# Editing a minibinder against biotin carboxyl carrier protein

The target is the bacterial biotin carboxyl carrier protein of acetyl-CoA carboxylase.

Target sequence: MVVAQTPGGMLVPVAPTAPGAAAPPKTHLVDIKSPMVGTFYSAPEPGADPYVKAGSRVAAGQVVCIIEAMKIMNEIEAEVAGLVREVCVENAQPVEFGQPLFRVDPHA

Starting binder sequence: SREERERELLEFVREGLESGEMTEEEAEELSKEASVEELQAVLELVREFILDARRRGDRRRAKRFEKVFIAFLREFDKKKRREAQ

Here is the predicted structure of the unmutated complex.
Amino acid sequence: MVVAQTPGGMLVPVAPTAPGAAAPPKTHLVDIKSPMVGTFYSAPEPGADPYVKAGSRVAAGQVVCIIEAMKIMNEIEAEVAGLVREVCVENAQPVEFGQPLFRVDPHA
Amino acid sequence: SREERERELLEFVREGLESGEMTEEEAEELSKEASVEELQAVLELVREFILDARRRGDRRRAKRFEKVFIAFLREFDKKKRREAQ
Repeated sequence: MVVAQTPGGMLVPVAPTAPGAAAPPKTHLVDIKSPMVGTFYSAPEPGADPYVKAGSRVAAGQVVCIIEAMKIMNEIEAEVAGLVREVCVENAQPVEFGQPLFRVDPHA
Repeated sequence: SREERERELLEFVREGLESGEMTEEEAEELSKEASVEELQAVLELVREFILDARRRGDRRRAKRFEKVFIAFLREFDKKKRREAQ
């Protein structure tokens, strides 16, 4: 049964494409960003388990990935402790300076 | 000459790496005047220092060189993009 009584005076409000700001803390995630251009590797070697994945807890100073450039493997350390909510880059994909690699919830 | 400039730049960078005086800030400053080819040569030099420090097990020294490498690499990529325009 459909109730089709839509007043024609719909508010023009606005179809919010995004509802107003949802209350944090989800909007307070902190990014771990690439310090360099290179290739992202999630694990220390092929076939090994990733350093971290979504749901992992990380401590400040913990290695979370490698960025390789010019055959130099650079271990990237987390600068924030927390719960990894998202891994933003797939293994073996190129990254740019400043590109988010992980999103971390420091309050989880 | 171009060859002489490259040699002088490499010698300056090598001395800075050996003394521990090369910083990320200095790398950025040197890169402003260097060509893409000169920066490529510098990156190869710094790479050698990183690998040598790692082979010797000197992680602190290797990490210092890695920071310098990253600074030069950032400027190298910027210049390559300008040349591609």

Every structure and binding outcome here is computed, not measured.

## 1. E4->R + E15->R + K78->M

Binder residues E4 and E15 in helix 1 and K78 in helix 4 make no lasting target contact. How does this mutant compare with the parent, the best design so far?

It comes out ahead in the prediction and becomes the parent. The new side chains also lack steady contacts, though binder L73 now packs against target M36. Helix 4 may sit differently, but no single edit can take the credit.

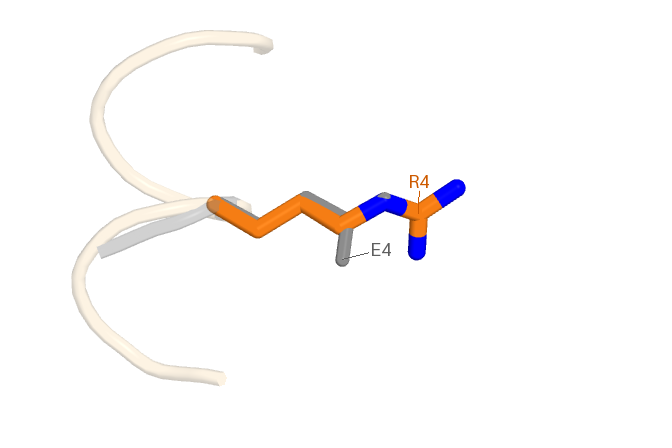
E4->R, with no target residue nearby; close-ups show old side chains in gray, new ones in orange and target residues in blue. Here and below, any dashes link polar atoms that lie close in one sampled model; the text counts only contacts that most of the models share.

## 2. R54->W + K63->H

Binder R54 in helix 3 hydrogen-bonds to the backbone of target M73, while K63 in helix 4 forms salt bridges with target E75 and E77. What happens with aromatic rings at both positions?

The mutant falls far behind in the prediction and is dropped. It has no reliable pose. Losing two long, positive side chains probably removes polar anchors, though their effects cannot be separated here.

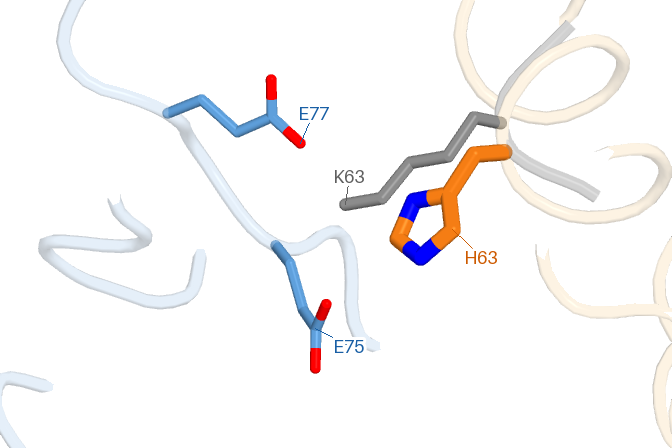
K63->H beside target E75 and E77.

## 3. F76->K + R81->K

In binder helix 4, F76 has no steady target contact and R81 only grazes target V37 and E96. How do two lysines fare?

The prediction puts this mutant ahead, and both edits are kept. Neither lysine holds a target contact, so the interface offers no clear explanation.

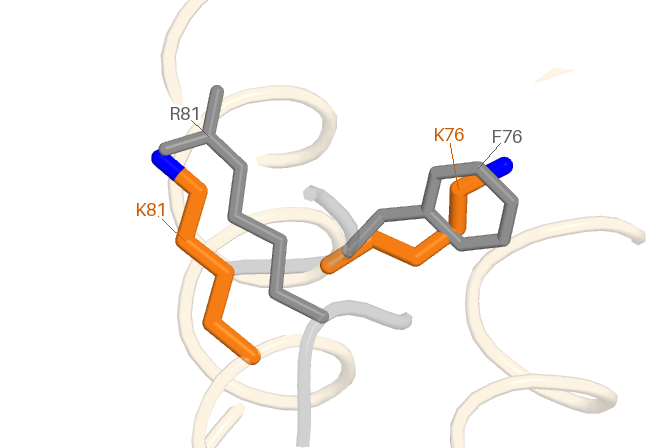
F76->K + R81->K, with no target residue close enough to draw.

## 4. R47->F

Binder R47 in helix 3 hydrogen-bonds to the backbone of target M70 and rests against target I72. Can phenylalanine stand in?

This mutant lands far behind in the prediction, and R47 stays. No dependable pose emerges. Arginine offers a greasy stem and a hydrogen-bonding tip, whereas a rigid phenyl ring offers only packing, which is probably insufficient here.

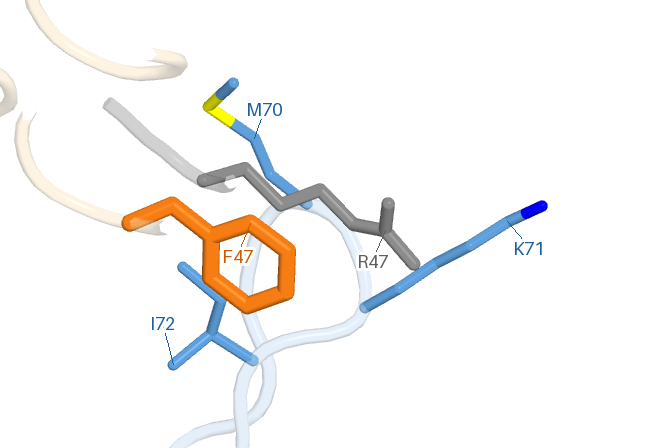
R47->F near target M70, K71 and I72.

## 5. R54->I

What if binder R54, which hydrogen-bonds to the backbone of target M73, is changed on its own?

The prediction leaves the mutant far behind, so the parent stands. Its placement on the target is uncertain. Isoleucine's side chain cannot donate a hydrogen bond, and tryptophan lacks arginine's flexible reach, so both mutants suggest that this position needs a long donor.

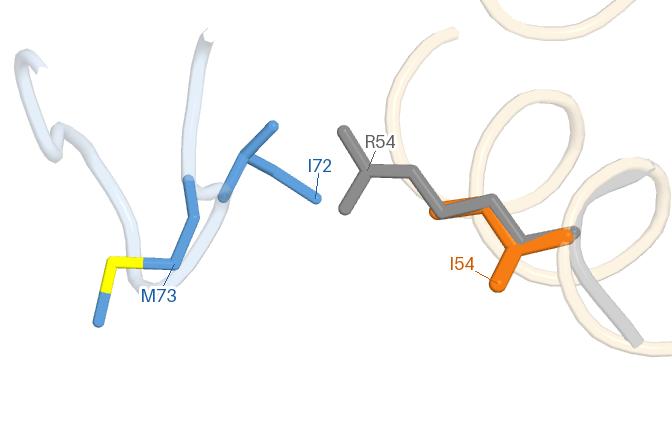
R54->I near target I72 and M73, overlaid on the parent's pose.

## 6. K63->F + E66->W

In binder helix 4, K63 now pairs with target E75, and E66 brushes target N74. How does an aromatic pair compare?

It comes out far behind in the prediction and is discarded. No trustworthy pose is found. The lost salt bridge, the added bulk beside the target strand, or both could be responsible.

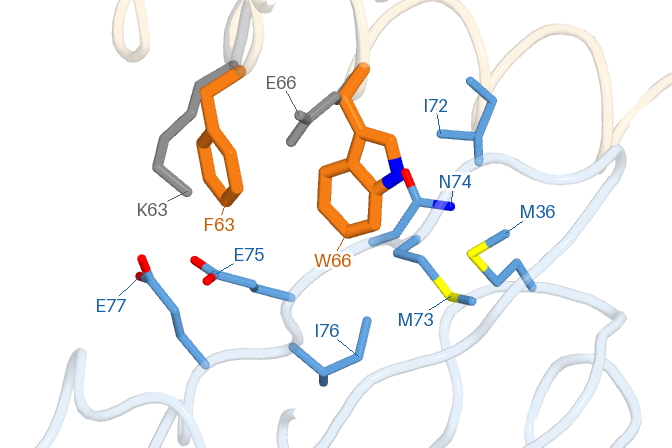
K63->F + E66->W near target M36 and I72 through E77, overlaid on the parent's pose.

## 7. E26->R

Binder E26 in helix 2 has no persistent contact with the target. Does reversing its charge matter?

The mutant comes out behind in the prediction, and E26 is retained. The arginine makes no steady contact either, leaving the result unexplained by the interface.

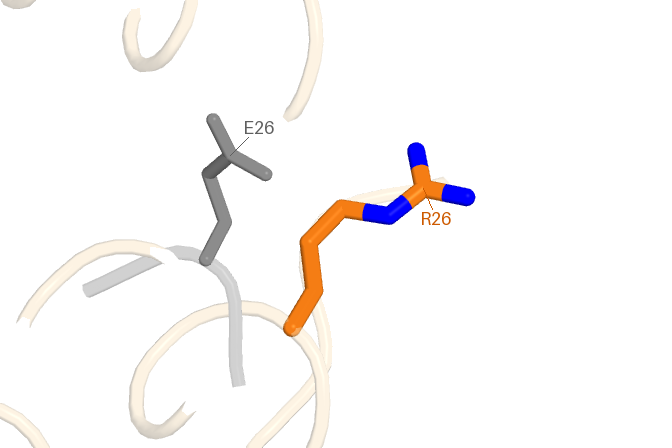
E26->R, with no target residue within drawing range.

## 8. L73->A

Binder L73 in helix 4 lies against target M36. What follows from trimming it to a methyl group?

The mutant moves ahead in the prediction and takes over as parent. A73 still touches target M36. Binder K67 gains a salt bridge with target E77, and binder F69 and I70 both pack against target N74. The smaller side chain probably lets helix 4 settle more snugly along the target.

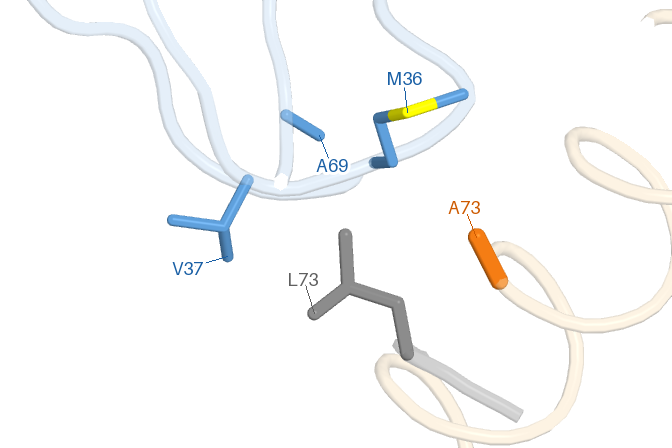
L73->A near target M36, V37 and A69.

## 9. I50->F + A73->K

Binder I50 in helix 3 packs against target I72, and binder A73 against target M36. What do larger side chains do at these sites?

They put the mutant far behind in the prediction, and neither is kept. The complex cannot be modelled with confidence. Phenylalanine may crowd target I72, or lysine may force bulk and charge against the nonpolar M36; the pair does not reveal which.

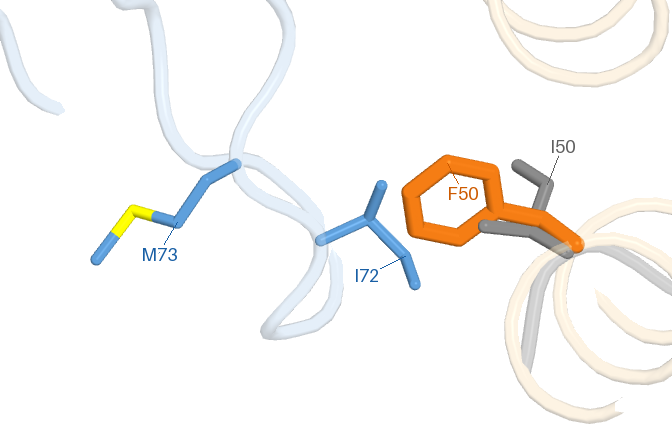
I50->F near target I72 and M73, overlaid on the parent's pose.

## 10. E66->G

Binder E66 in helix 4 now sits close to target E75, another negative charge. What is the effect of removing its side chain?

The prediction places this mutant ahead, making it the new parent. G66 has no steady target contact, while binder K81 now reaches target F97. Relief of charge repulsion probably outweighs glycine's usual cost to a helix. Extra room may help too, which would fit the earlier mutant carrying tryptophan here.

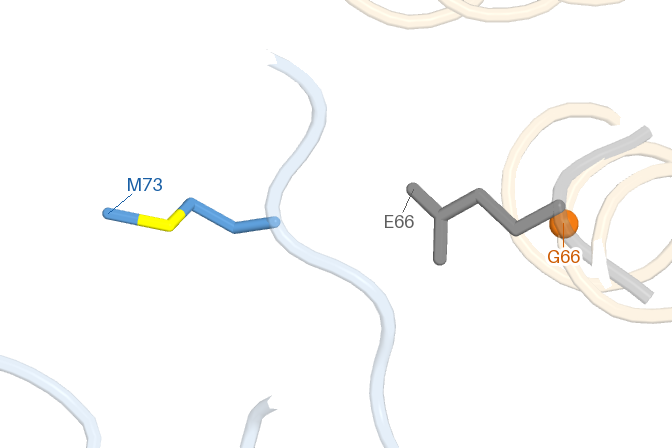
E66->G near target M73.

## 11. R74->K

Binder R74 in helix 4 only skims target P35 and F97. Does a different positive side chain change anything?

The mutant draws level in the prediction, and the parent is unchanged. K74 packs against target P35. This marginal position seems to accept either long, flexible residue.

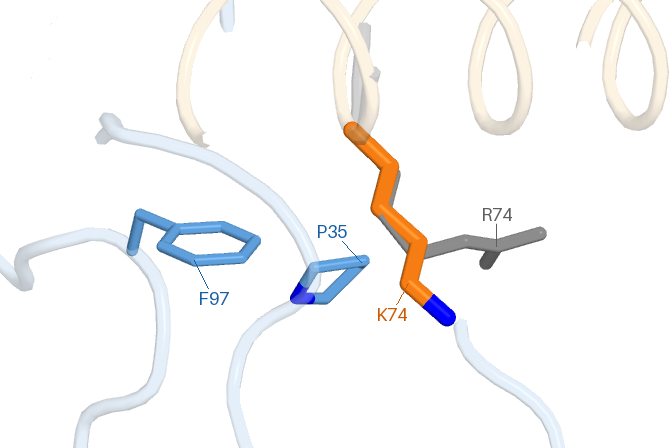
R74->K beside target P35 and F97.

## 12. D77->L

Binder D77 in helix 4 hydrogen-bonds to the backbone of target V37 and packs against target V37 and F97. How does leucine do among these nonpolar neighbors?

It comes out far behind in the prediction, so D77 remains. L77 touches target F97 but loses V37 and the hydrogen bond. Binder F69 picks up target M36 and binder R74 picks up F97, while binder R47, A73 and K81 stop packing against target M70, M36 and F97, respectively. Aspartate's hydrogen bond probably holds the helix in register, which leucine cannot do.

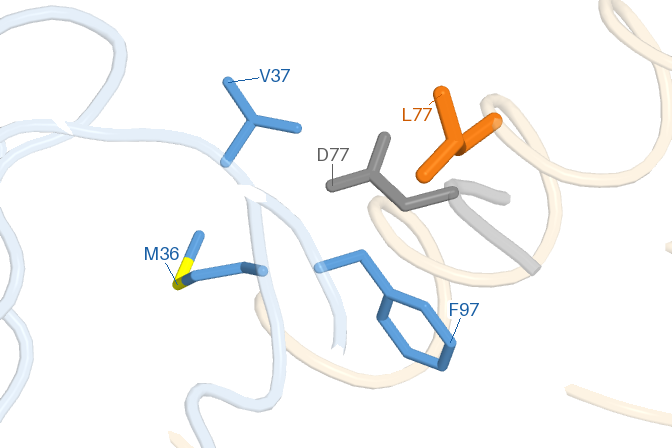
D77->L among target M36, V37 and F97.

## 13. I70->A

Binder I70 in helix 4 nestles against target P35, M36 and N74. What does alanine do here?

The mutant drops far behind in the prediction and is set aside. A70 keeps target P35 and M36 but no longer reaches N74. Binder F69 shifts from target N74 to M36. Binder R74 gains target F97 as D77 loses it, and binder E44 leaves target M70. Isoleucine's branched bulk likely fills a space that a methyl group cannot.

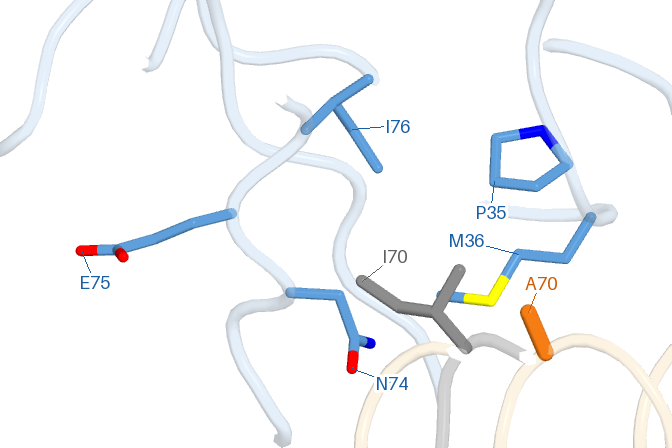
I70->A near target P35, M36, N74, E75 and I76.

## 14. F69->L + D77->S + M78->Q

In binder helix 4, F69 packs against target M70 and N74, D77 hydrogen-bonds to target V37 and touches V37 and F97, and M78 leans on target F97. How do the three edits fare together?

The prediction has them far behind, and none is carried forward. L69 keeps only target M70, while S77 and Q78 touch only target F97. Binder E44, I70 and K81 lose target M70, N74 and F97, respectively. The missing V37 hydrogen bond echoes D77->L and is a plausible cause, although the other edits may contribute.

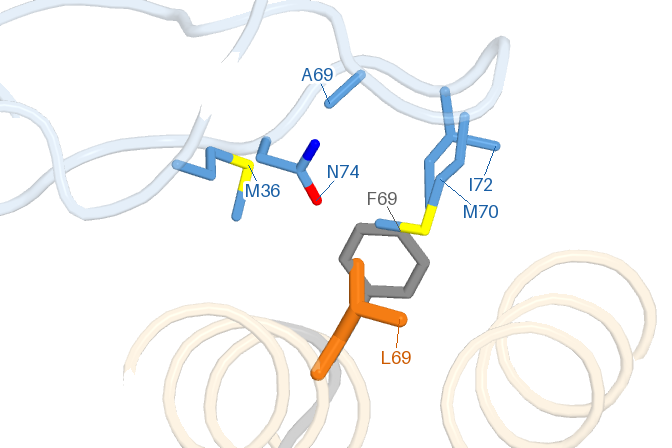
F69->L near target M36, A69, M70, I72 and N74.

## 15. L51->K

Binder L51 in helix 3 rests on target I72. What happens when it becomes a charged residue?

Mutant and parent come out about even in the prediction, and L51 stays. K51 only grazes target I72, and binder I70 loses target M36. Position 51 may be peripheral, with binder R47 and I50 still covering target I72.

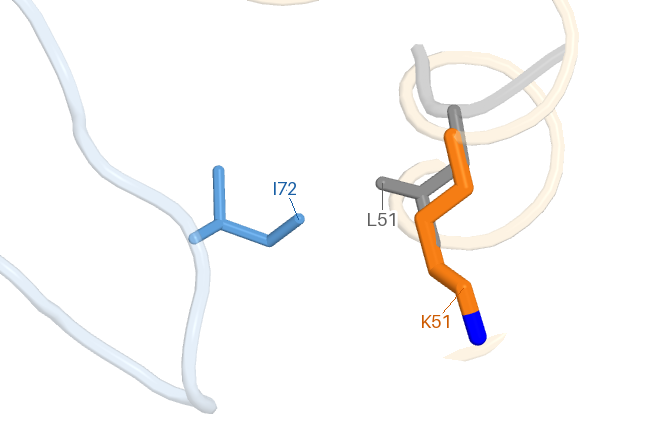
L51->K beside target I72.

## 16. E44->Q

Binder E44 in helix 3 packs against target M70. Does its negative charge matter?

The mutant is neither ahead nor behind in the prediction, so the parent is kept. Q44 touches target M70 too, suggesting that this contact depends on shape more than charge.

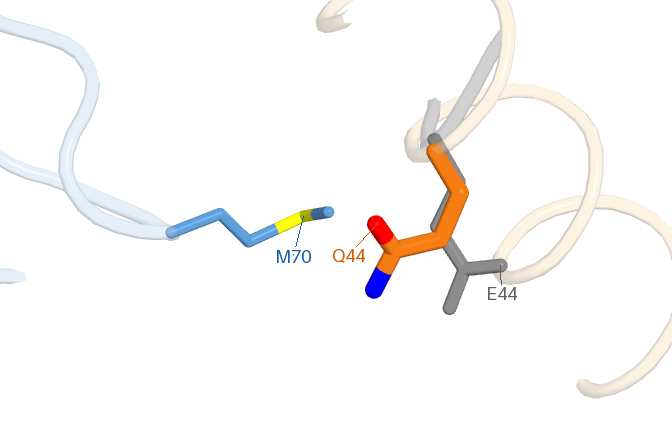
E44->Q beside target M70.

## What this target wants from a binder

The best design is mutant 10, which comes out far ahead of the start in the prediction and has a confidently modelled interface. It carries E4->R + E15->R + E66->G + L73->A + F76->K + K78->M + R81->K.

Final binder sequence: SRERRERELLEFVRRGLESGEMTEEEAEELSKEASVEELQAVLELVREFILDARRRGDRRRAKRFGKVFIAFAREKDMKKKREAQ

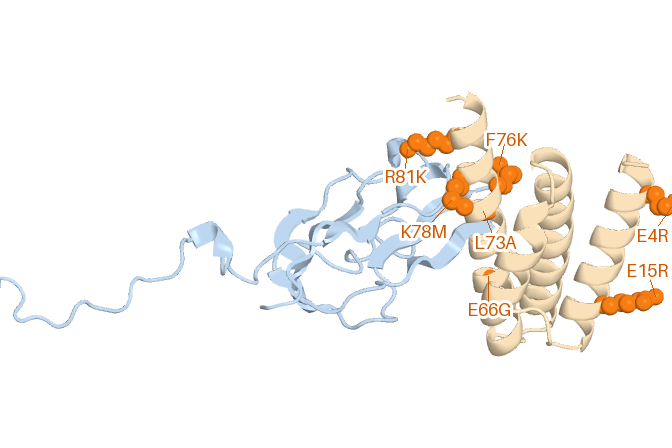
The final complex, with the target in pale blue, the binder in pale orange and side chains that differ from the start as orange spheres.

The predictions favor hydrogen bonds to the target's backbone, surrounded by well-fitted packing. In binder helix 3, R47 and R54 supply long donors to target M70 and M73, while L43, E44, I50 and L51 cover target M70 and I72. In helix 4, D77 supplies a short acceptor for target V37.

Elsewhere on helix 4, the predictions favor branched bulk at binder position 70, against target P35, M36 and N74, but a small residue at 73, against M36. Binder F69 packs against target M70 and N74, M78 and K81 meet target F97, and K63 and K67 pair with target E77, though no mutant isolates their contributions.

The predictions argue against hydrophobic replacements at binder positions 47, 54 and 77, shrinking I70, and placing an acid at 66 near target E75. Added bulk at 50, 63 or 66 is suspect, but appears only in combined edits. Positions 44, 51 and 74 tolerate the edits tried, with no predicted gain.